The target was the flavodoxin domain of menaquinone-dependent protoporphyrinogen IX oxidase from Clostridia.

Target sequence: MKTLIIYTSQTGFTKRYAEWLAERMSGDLLDLKNAQKKSADYFKDYDAICYGGWAMAGNIVKCKWFLEKAVNWKNKRLAMFCVGGSPNDNPDVEIFLQNALTDEQKKYIRVFYCQGGFNYEKVV

Starting minibinder sequence: MVEFDEEGATWAEFLLMVEAILLELQYHIWREMGLSRGARRRVLRALRRTERRYRREVRATAARR

Modelled complex:
Amino acid sequence: MKTLIIYTSQTGFTKRYAEWLAERMSGDLLDLKNAQKKSADYFKDYDAICYGGWAMAGNIVKCKWFLEKAVNWKNKRLAMFCVGGSPNDNPDVEIFLQNALTDEQKKYIRVFYCQGGFNYEKVV
Amino acid sequence: MVEFDEEGATWAEFLLMVEAILLELQYHIWREMGLSRGARRRVLRALRRTERRYRREVRATAARR
């Protein structure tokens, strides 16, 4: 299975999760800016594509490009992960994941949440 | 760590592989940050549960072939 990991952050936990995933799956790693420069033919040989981004304001940062491409990749194995500061058991994380994708997109994409920083919600 | 068979993996198997690998790194990050043994154990339990689900899914796929 040929796997591509695309990520949007140059530093921090998002990149670290993307690098780990690529290493463990023996996949290729590509930042979003470079992924956006590739022709459609570049992606044809990948059996699986994963996109990682920062979780902010109910959204995965810059994910629009991936979601638009994914419409043409329904024959592939697709996943996303997002990195945020909230603990995994915070109810707001579950609500975020429920609303991150449309019901149609959930049929061929799964989103995972990764805690990657300090929990600022406990400061309230 | 469980060994993953990436060749011919189903979407269900792929998703469990991704989840397990992300949990592996989360465990290492929690350990580096010096989080409590309780917090790290919760991550490790989630990882072990995901690995068991992965092995079950792989066996189910093999039985269908």
């Amino acid at each position: 299975m040929k796997t591509l990991i695309i990520y949007t952050s140059q530093t921090g936990f998002t990149k670290r999760y993307a690098e780990w995933l690529a290493e463990r799956m023996s996949g290729d790693l590509l930042d979003l800016k470079n992924a956006q420069k590739k022709s459609a033919d570049y992606f044809k040989d990948y059996d699986a594509i994963c996109y990682g981004g920062w979780a902010m304001a109910g959204n995965i940062v810059k994910c629009k490009w991936f979601l638009e491409k994914a419409v043409n990749w329904k024959n592939k194995r697709l996943a996303m992960f997002c990195v945020g500061g909230s603990p995994n058991d915070n109810p707001d994380v579950e609500i975020f994941l429920q609303n991150a994708l449309t019901d149609e997109q959930k049929k061929y994409i799964r989103v995972f949440y990764c805690q990657g920083g300090f929990n600022y919600e406990k400061v309230v | 760590m469980v060994e993953f068979d990436e060749e011919g993996a189903t979407w269900a198997e792929f998703l469990l592989m991704v989840e397990a690998i992300l949990l592996e790194l989360q465990y290492h990050i929690w350990r580096e940050m010096g989080l409590s043994r309780g917090a790290r154990r919760r991550v490790l339990r989630a990882l072990r549960r995901t690995e068991r689900r992965y092995r079950r899914e792989v066996r189910a796929t093999a039985a269908r072939r």

Every structure and every effect on binding described here was predicted by computation, and none was measured.

The first round made the substitution p.Leu22Pro, and predicted binding was far weaker. Leu22, in the binder's first helix, had nestled against Tyr17, Phe81, Phe112 and Cys114 of the target. With proline there, the complex could not be modelled with any confidence. Proline lacks the backbone NH that a helix needs and cannot reach as far as leucine, so it probably disturbed both the helix and its fit to this largely aromatic patch.

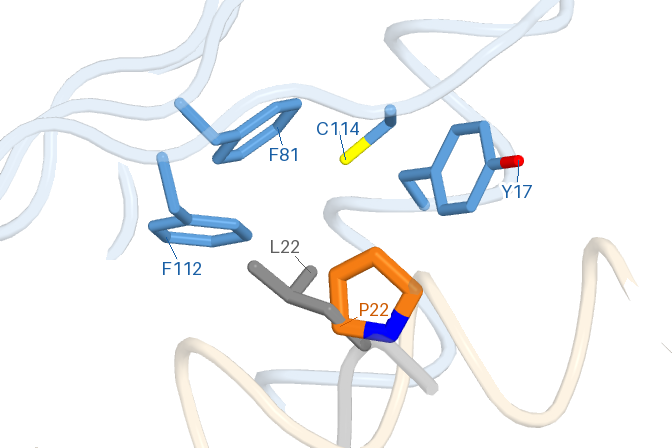
The site of p.Leu22Pro, with the old side chain in gray, the new one in orange, and target residues Tyr17, Phe81, Phe112 and Cys114 in blue. The close-ups each come from a single predicted structure, whose polar contacts are dashed; the description keeps to bonds found in a majority of the models.

Next came p.Glu19Gly together with p.His28Arg, which left predicted binding essentially unchanged. Glu19 had rested on the target's Phe112, which glycine only grazed, while arginine at position 28 lay against the target's Trp20 as histidine had. The Glu19 side chain therefore seemed to contribute little, although opposing effects could have cancelled. The starting design remained the parent sequence, the best so far and the basis for further substitutions.

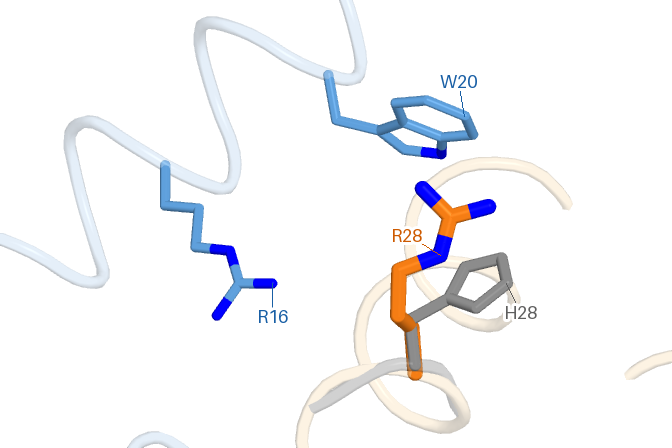
The p.His28Arg substitution beside target residues Arg16 and Trp20.

In the binder's N-terminal loop, p.Gly8Gln was predicted to be tolerated. Glycine had only brushed the target's Arg77, and glutamine found no lasting partner. A backbone hydrogen bond appeared between the binder's Glu6 and the target's Met1, but with no evident benefit, and the substitution was not kept.

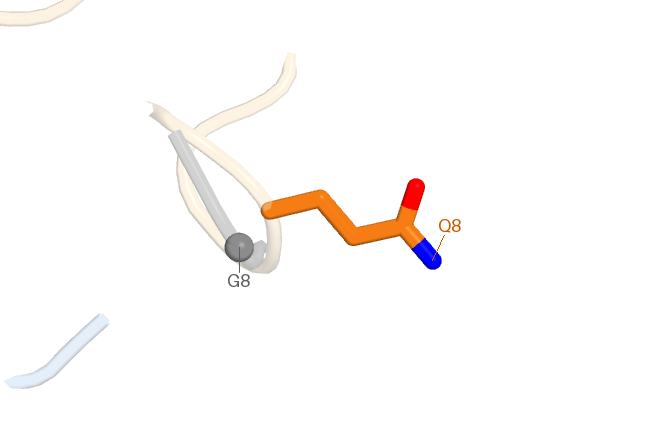
A close-up of p.Gly8Gln, with no target residue near enough to be drawn.

With p.Met17Ile, predicted binding stayed about the same. The binder's Met17 had made glancing contact with the target's Met1 and Met25, and isoleucine kept just a light touch on the latter. This helix position appeared to lie at the rim of the interface, where exchanging one hydrophobic shape for another mattered little.

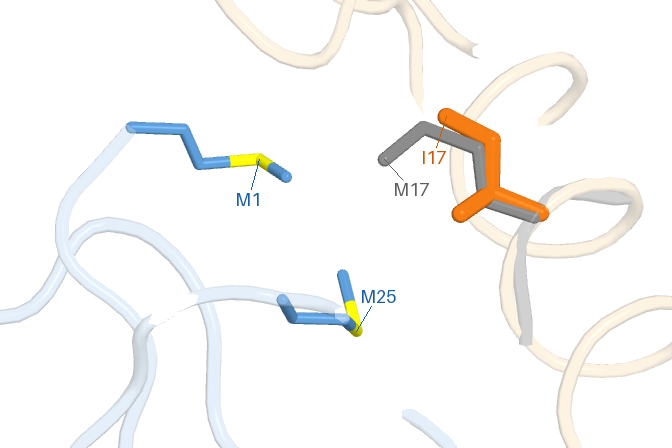
Target residues Met1 and Met25 alongside p.Met17Ile.

The following round tested p.Trp11Lys, and predicted binding was unchanged. Near the start of the helix, Trp11 had spread over the target's Arg77, Lys107, Tyr108 and Ile109 and formed a hydrogen bond to the backbone of its Leu78. Lysine kept the contact with Arg77 and bonded to the target's Lys74 backbone instead. Despite its broad footprint, the indole ring was apparently replaceable. The parent sequence stayed as it was.

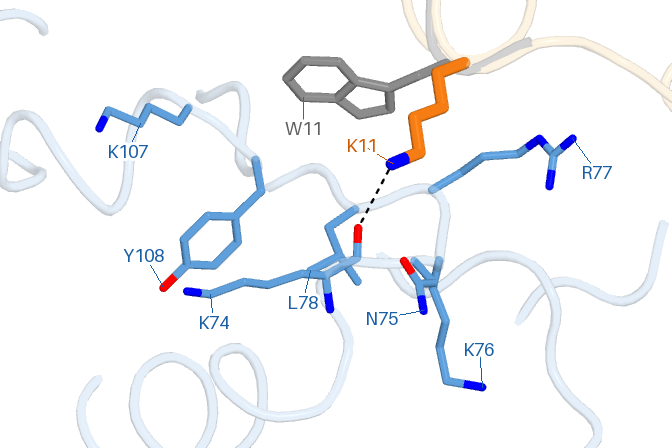
The p.Trp11Lys substitution among target residues including Lys74, Arg77, Leu78, Lys107 and Tyr108.

Further along the helix, p.Trp30Tyr was predicted to bind better. Tryptophan had simply leaned on the target's Gln115, whereas tyrosine both leaned on it and formed a hydrogen bond with it. An aromatic ring tipped with a hydroxyl suits a polar amide neighbour, which may explain the gain. Contacts also shifted elsewhere: the binder's Val2 backbone bonded to the target's Arg24 and its Val18 reached the target's Met25, while its Trp11 lost the bond to Leu78. This design became the parent sequence.

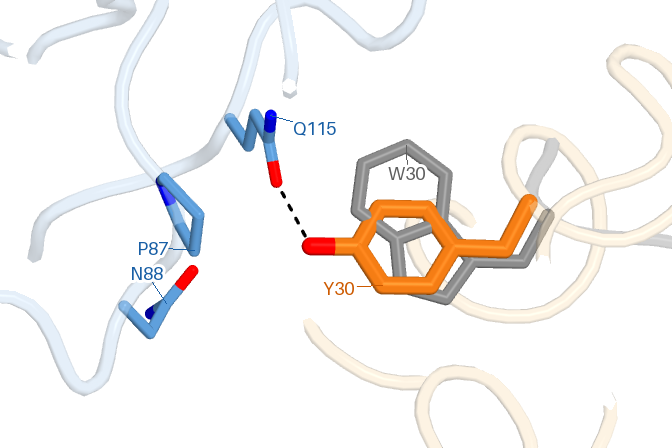
Target residues Pro87, Asn88 and Gln115 around p.Trp30Tyr.

At the binder's N-terminus, p.Met1Ile made no real difference to predicted binding. Methionine had lain against the target's Arg24, but isoleucine held no stable contact, and the binder's Val2 and Phe4 also let go of that arginine. Meanwhile the binder's Trp11 regained its bond to the target's Leu78. The tip of the chain seemed to be a weak anchor, and methionine was retained.

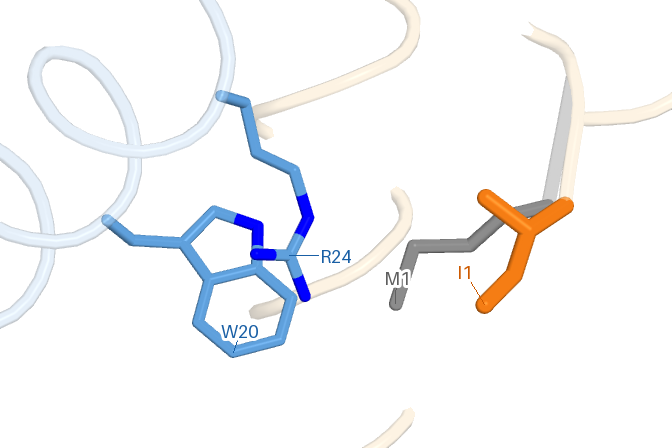
The p.Met1Ile substitution near target residues Trp20 and Arg24.

Introducing a charge with p.Leu15Glu was predicted to be tolerated. The binder's Leu15 had sat against the target's Arg110 and Phe112. Glutamate lost the phenylalanine, stayed against the arginine and formed a salt bridge with it. Hydrophobic contact was plausibly traded for a charge pair of similar worth, and the parent sequence kept its leucine.

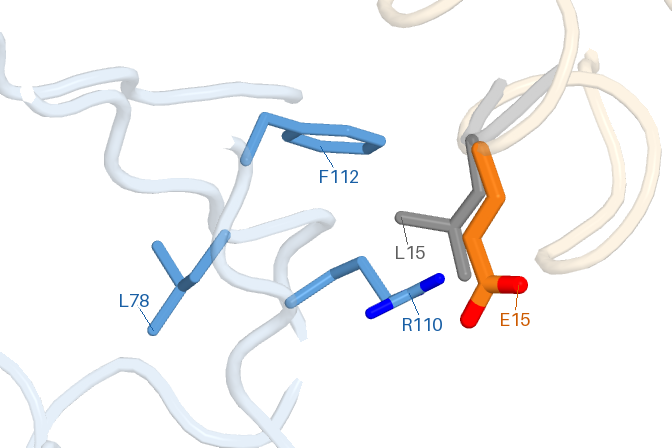
Target residues Leu78, Arg110 and Phe112 beside p.Leu15Glu.

After p.Gln26Asn, predicted binding was much as before. The binder's Gln26 had touched the target's Tyr17 and formed a hydrogen bond with its Asn88. Asparagine, shorter by a methylene group, preserved the bond but no longer lay against the ring. Either amide could evidently serve this polar site, and glutamine stayed.

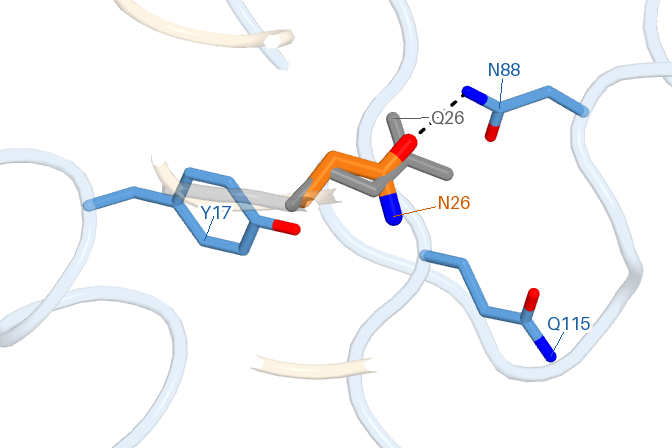
The p.Gln26Asn substitution with target residues Tyr17, Asn88 and Gln115.

The next round, p.Glu24Tyr, left predicted binding unchanged. The binder's Glu24 had rested on the target's Trp20, formed a hydrogen bond with it and made a salt bridge with the target's Arg24. Tyrosine kept only the packing against Trp20. Those polar links may have been worth little, as is common where water competes for them, or the larger ring may have compensated.

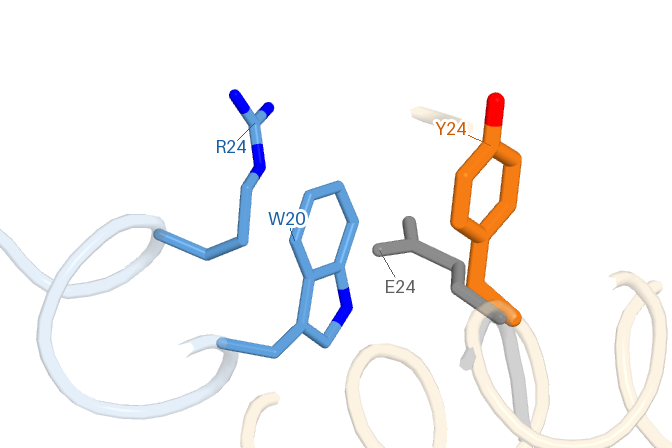
Target residues Trp20 and Arg24 next to p.Glu24Tyr.

Combining p.Glu7Gln with p.Val18Ser gave weaker predicted binding. In the binder's loop, Glu7 had bonded to the backbone of the target's Met1, which glutamine scarcely reached. In the helix, Val18 had fitted among the target's Leu21, Met25 and Phe112, and serine kept only Phe112. Placing a small polar group in such hydrophobic surroundings was the likelier cause, but the substitutions were not tested separately. Neither was carried forward.

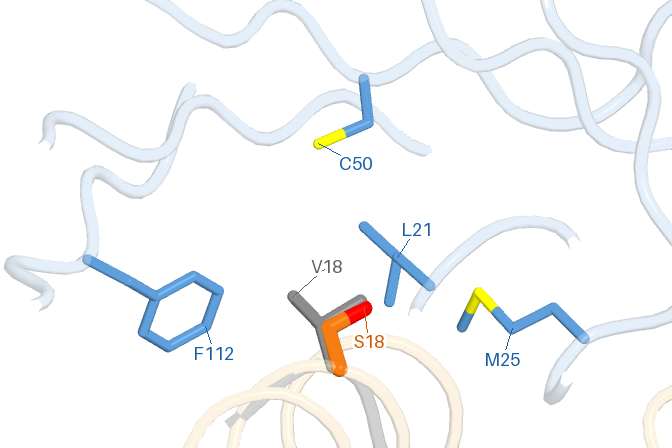
The p.Val18Ser substitution among target residues Leu21, Met25, Cys50 and Phe112.

The pair p.Val18Trp and p.Ile21Gln was predicted to bind far worse. Tryptophan kept valine's partners and also reached the target's Cys50 and Ala79. The binder's Ile21 had covered the target's Trp20, Leu21, Arg24 and Met25; glutamine gained a hydrogen bond to Arg24 but packed against that residue alone. The binder's N-terminus also came away from Arg24. Crowding at position 18, lost hydrophobic cover at position 21, or both could have been responsible. The longer reach of tryptophan was no guarantee of a better fit.

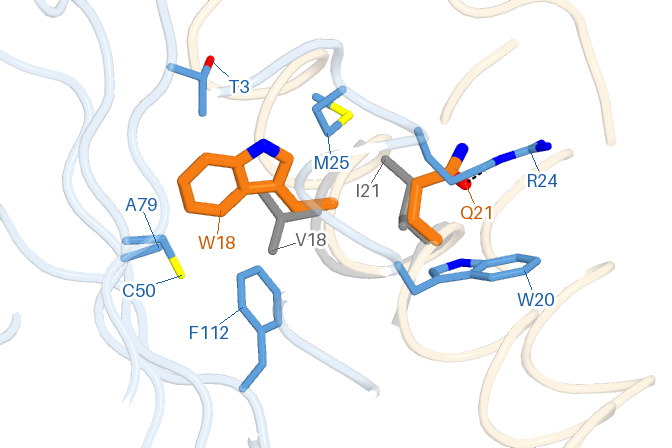
The p.Val18Trp and p.Ile21Gln substitutions with target residues including Trp20, Arg24, Met25, Cys50, Ala79 and Phe112.

Shortening a side chain with p.Glu24Asp had no appreciable effect on predicted binding. Aspartate maintained the salt bridge to the target's Arg24 but gave up both the packing and the hydrogen bond with its Trp20. Tyrosine had earlier kept the ring contact and dropped the salt bridge, so neither interaction looked indispensable on its own.

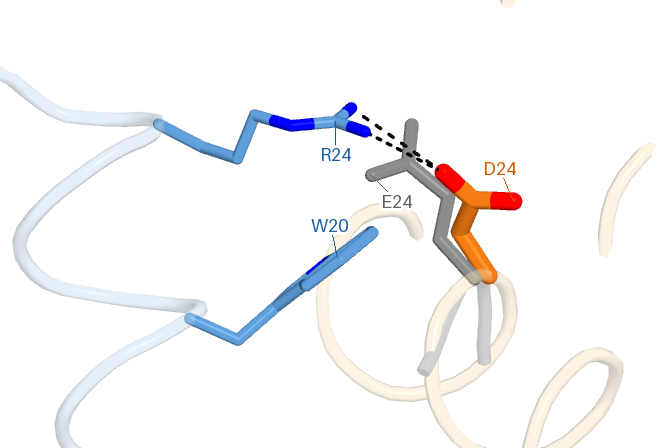
Target residues Trp20 and Arg24 beside p.Glu24Asp.

Back in the loop, p.Gly8Trp was predicted to be tolerated. Glycine had been only marginally in touch with the target's Met1 and Arg77, and tryptophan, like glutamine before it, settled on nothing. The binder's Glu6 and Glu7 formed backbone hydrogen bonds with the target's Met1, without a net gain. A side chain at position 8 probably pointed into solvent, and glycine was kept.

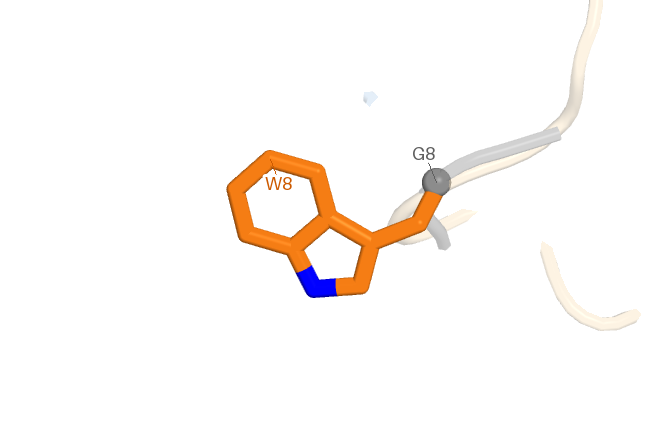
A close-up of p.Gly8Trp, where no target residue lies close enough to be shown.

When p.Ile21Leu was paired with p.Glu24Pro, predicted binding was again unchanged. Leucine lost the packing on the target's Trp20 but still covered its Leu21, Arg24 and Met25, preserving the hydrophobic character of the position. Proline made no salt bridge and only skimmed Trp20, further suggesting that the Glu24 side chain was dispensable. The contacts did not explain how the helix accommodated proline here, and the pair was not adopted.

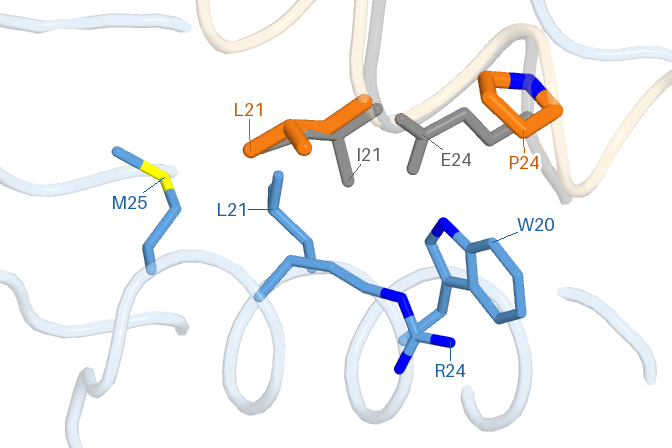
The p.Ile21Leu and p.Glu24Pro substitutions with target residues Trp20, Leu21, Arg24 and Met25.

With p.Glu6Thr, predicted binding was improved. The binder's Glu6 had hovered at the edge of the target's Met1, Met25 and Ser26. Threonine settled against both methionines and made a backbone-to-backbone hydrogen bond with Met1, while the neighbouring Glu7 lost its own bond to that residue. A compact, uncharged side chain with a methyl group plausibly suited the methionines better than a carboxylate. The backbone bond alone was an unlikely explanation, having appeared without benefit in both Gly8 variants. Thr6 joined Tyr30 in the parent sequence.

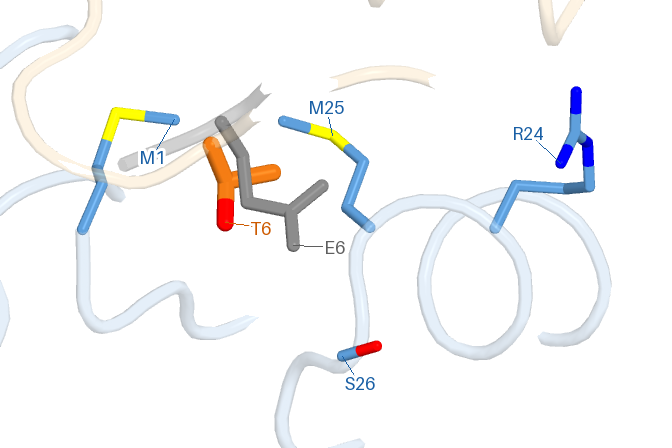
Target residues Met1, Arg24, Met25 and Ser26 around p.Glu6Thr.

Made together, p.Trp11Arg and p.Leu25Met were predicted to be advantageous. Trp11 had been lying against the target's Arg77, Leu78 and Tyr108, whereas arginine made only light contact with these and with Lys107, Ile109 and Arg110. The binder's new Met25 met the same target residues as leucine had, namely Arg16, Tyr17 and Trp20, and its Leu22 now also reached the target's Leu21. Flexible methionine may have fitted the aromatic rings more closely, but the contacts offered no clear explanation, and neither substitution could be credited alone. Both entered the parent sequence.

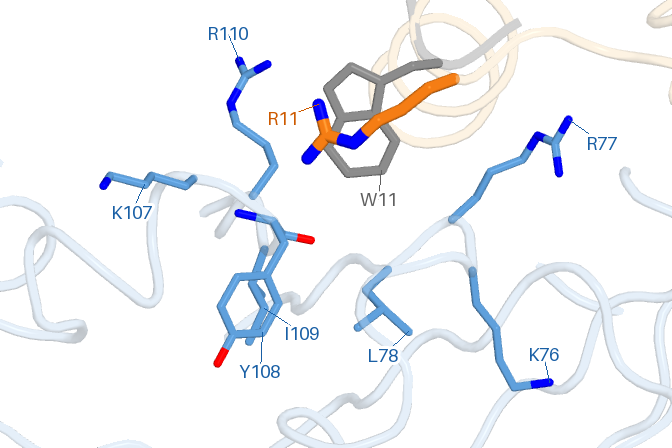
The p.Trp11Arg substitution among target residues including Arg77, Leu78, Lys107, Tyr108, Ile109 and Arg110.

A round combining p.Glu24Gln and p.Tyr30Leu reduced predicted binding. Glutamine lay against the target's Trp20 but lost the hydrogen bond to it and the salt bridge to the target's Arg24. Leucine still touched the target's Gln115, though its side chain could not form a hydrogen bond. Since position 24 had accepted such varied replacements, the loss of Tyr30 was the more probable cause, although this round did not isolate it. Both substitutions were discarded.

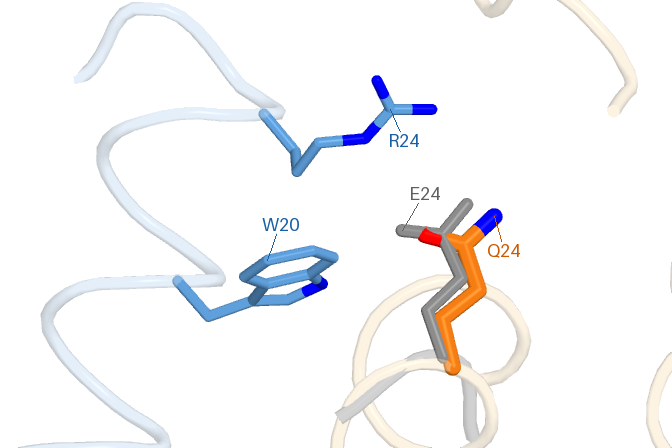
Target residues Trp20 and Arg24 alongside p.Glu24Gln.

The best design overall thus carried p.Glu6Thr, p.Trp11Arg, p.Leu25Met and p.Trp30Tyr. It was predicted to bind far better than the starting design, with a confidently modelled interface.

Final sequence: MVEFDTEGATRAEFLLMVEAILLEMQYHIYREMGLSRGARRRVLRALRRTERRYRREVRATAARR

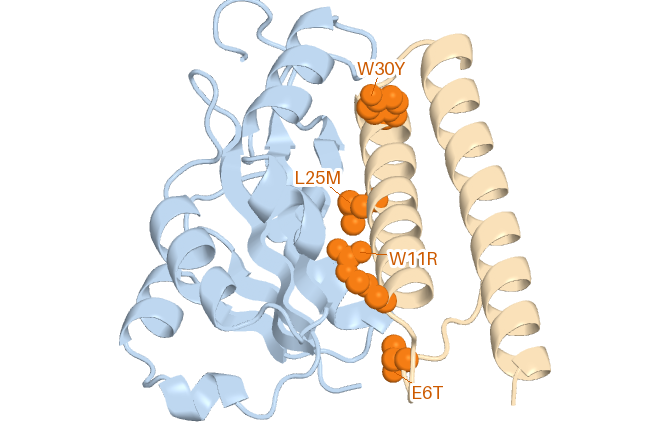
The whole final complex, with the target in pale blue, the binder in pale orange and the side chains that differ from the start as orange spheres.

Taken together, the predictions favored a binder helix with a continuous hydrophobic face. Binder positions 18, 21 and 22 lay at its heart, covering the target's Tyr17, Trp20, Leu21, Met25, Phe81, Phe112 and Cys114, and they favored moderately sized aliphatic residues: valine at 18, isoleucine or leucine at 21, and leucine at 22. Methionine at 25, introduced along with arginine at 11, continued that face over the target's Tyr17 and Trp20. The binder's Phe14, Ile29 and Met33 extended it, and its Glu32 paired with the target's Arg16, though these were never varied.

Around that core, the predictions favored tyrosine at binder position 30, bonded to the target's Gln115, and threonine at position 6, against the target's Met1 and Met25. Either amide served at position 26, opposite the target's Asn88. Binder positions 1, 8, 11, 15, 17, 19, 24 and 28 accepted other side chains, and neither adding a salt bridge at 15 nor removing one at 24 was enough to shift predicted binding. The clearest thing to avoid was proline at 22. With less certainty, because they were tried only in pairs, the predictions also disfavored a small polar or very bulky residue at 18, a polar residue at 21, and a side chain at 30 that could not form a hydrogen bond.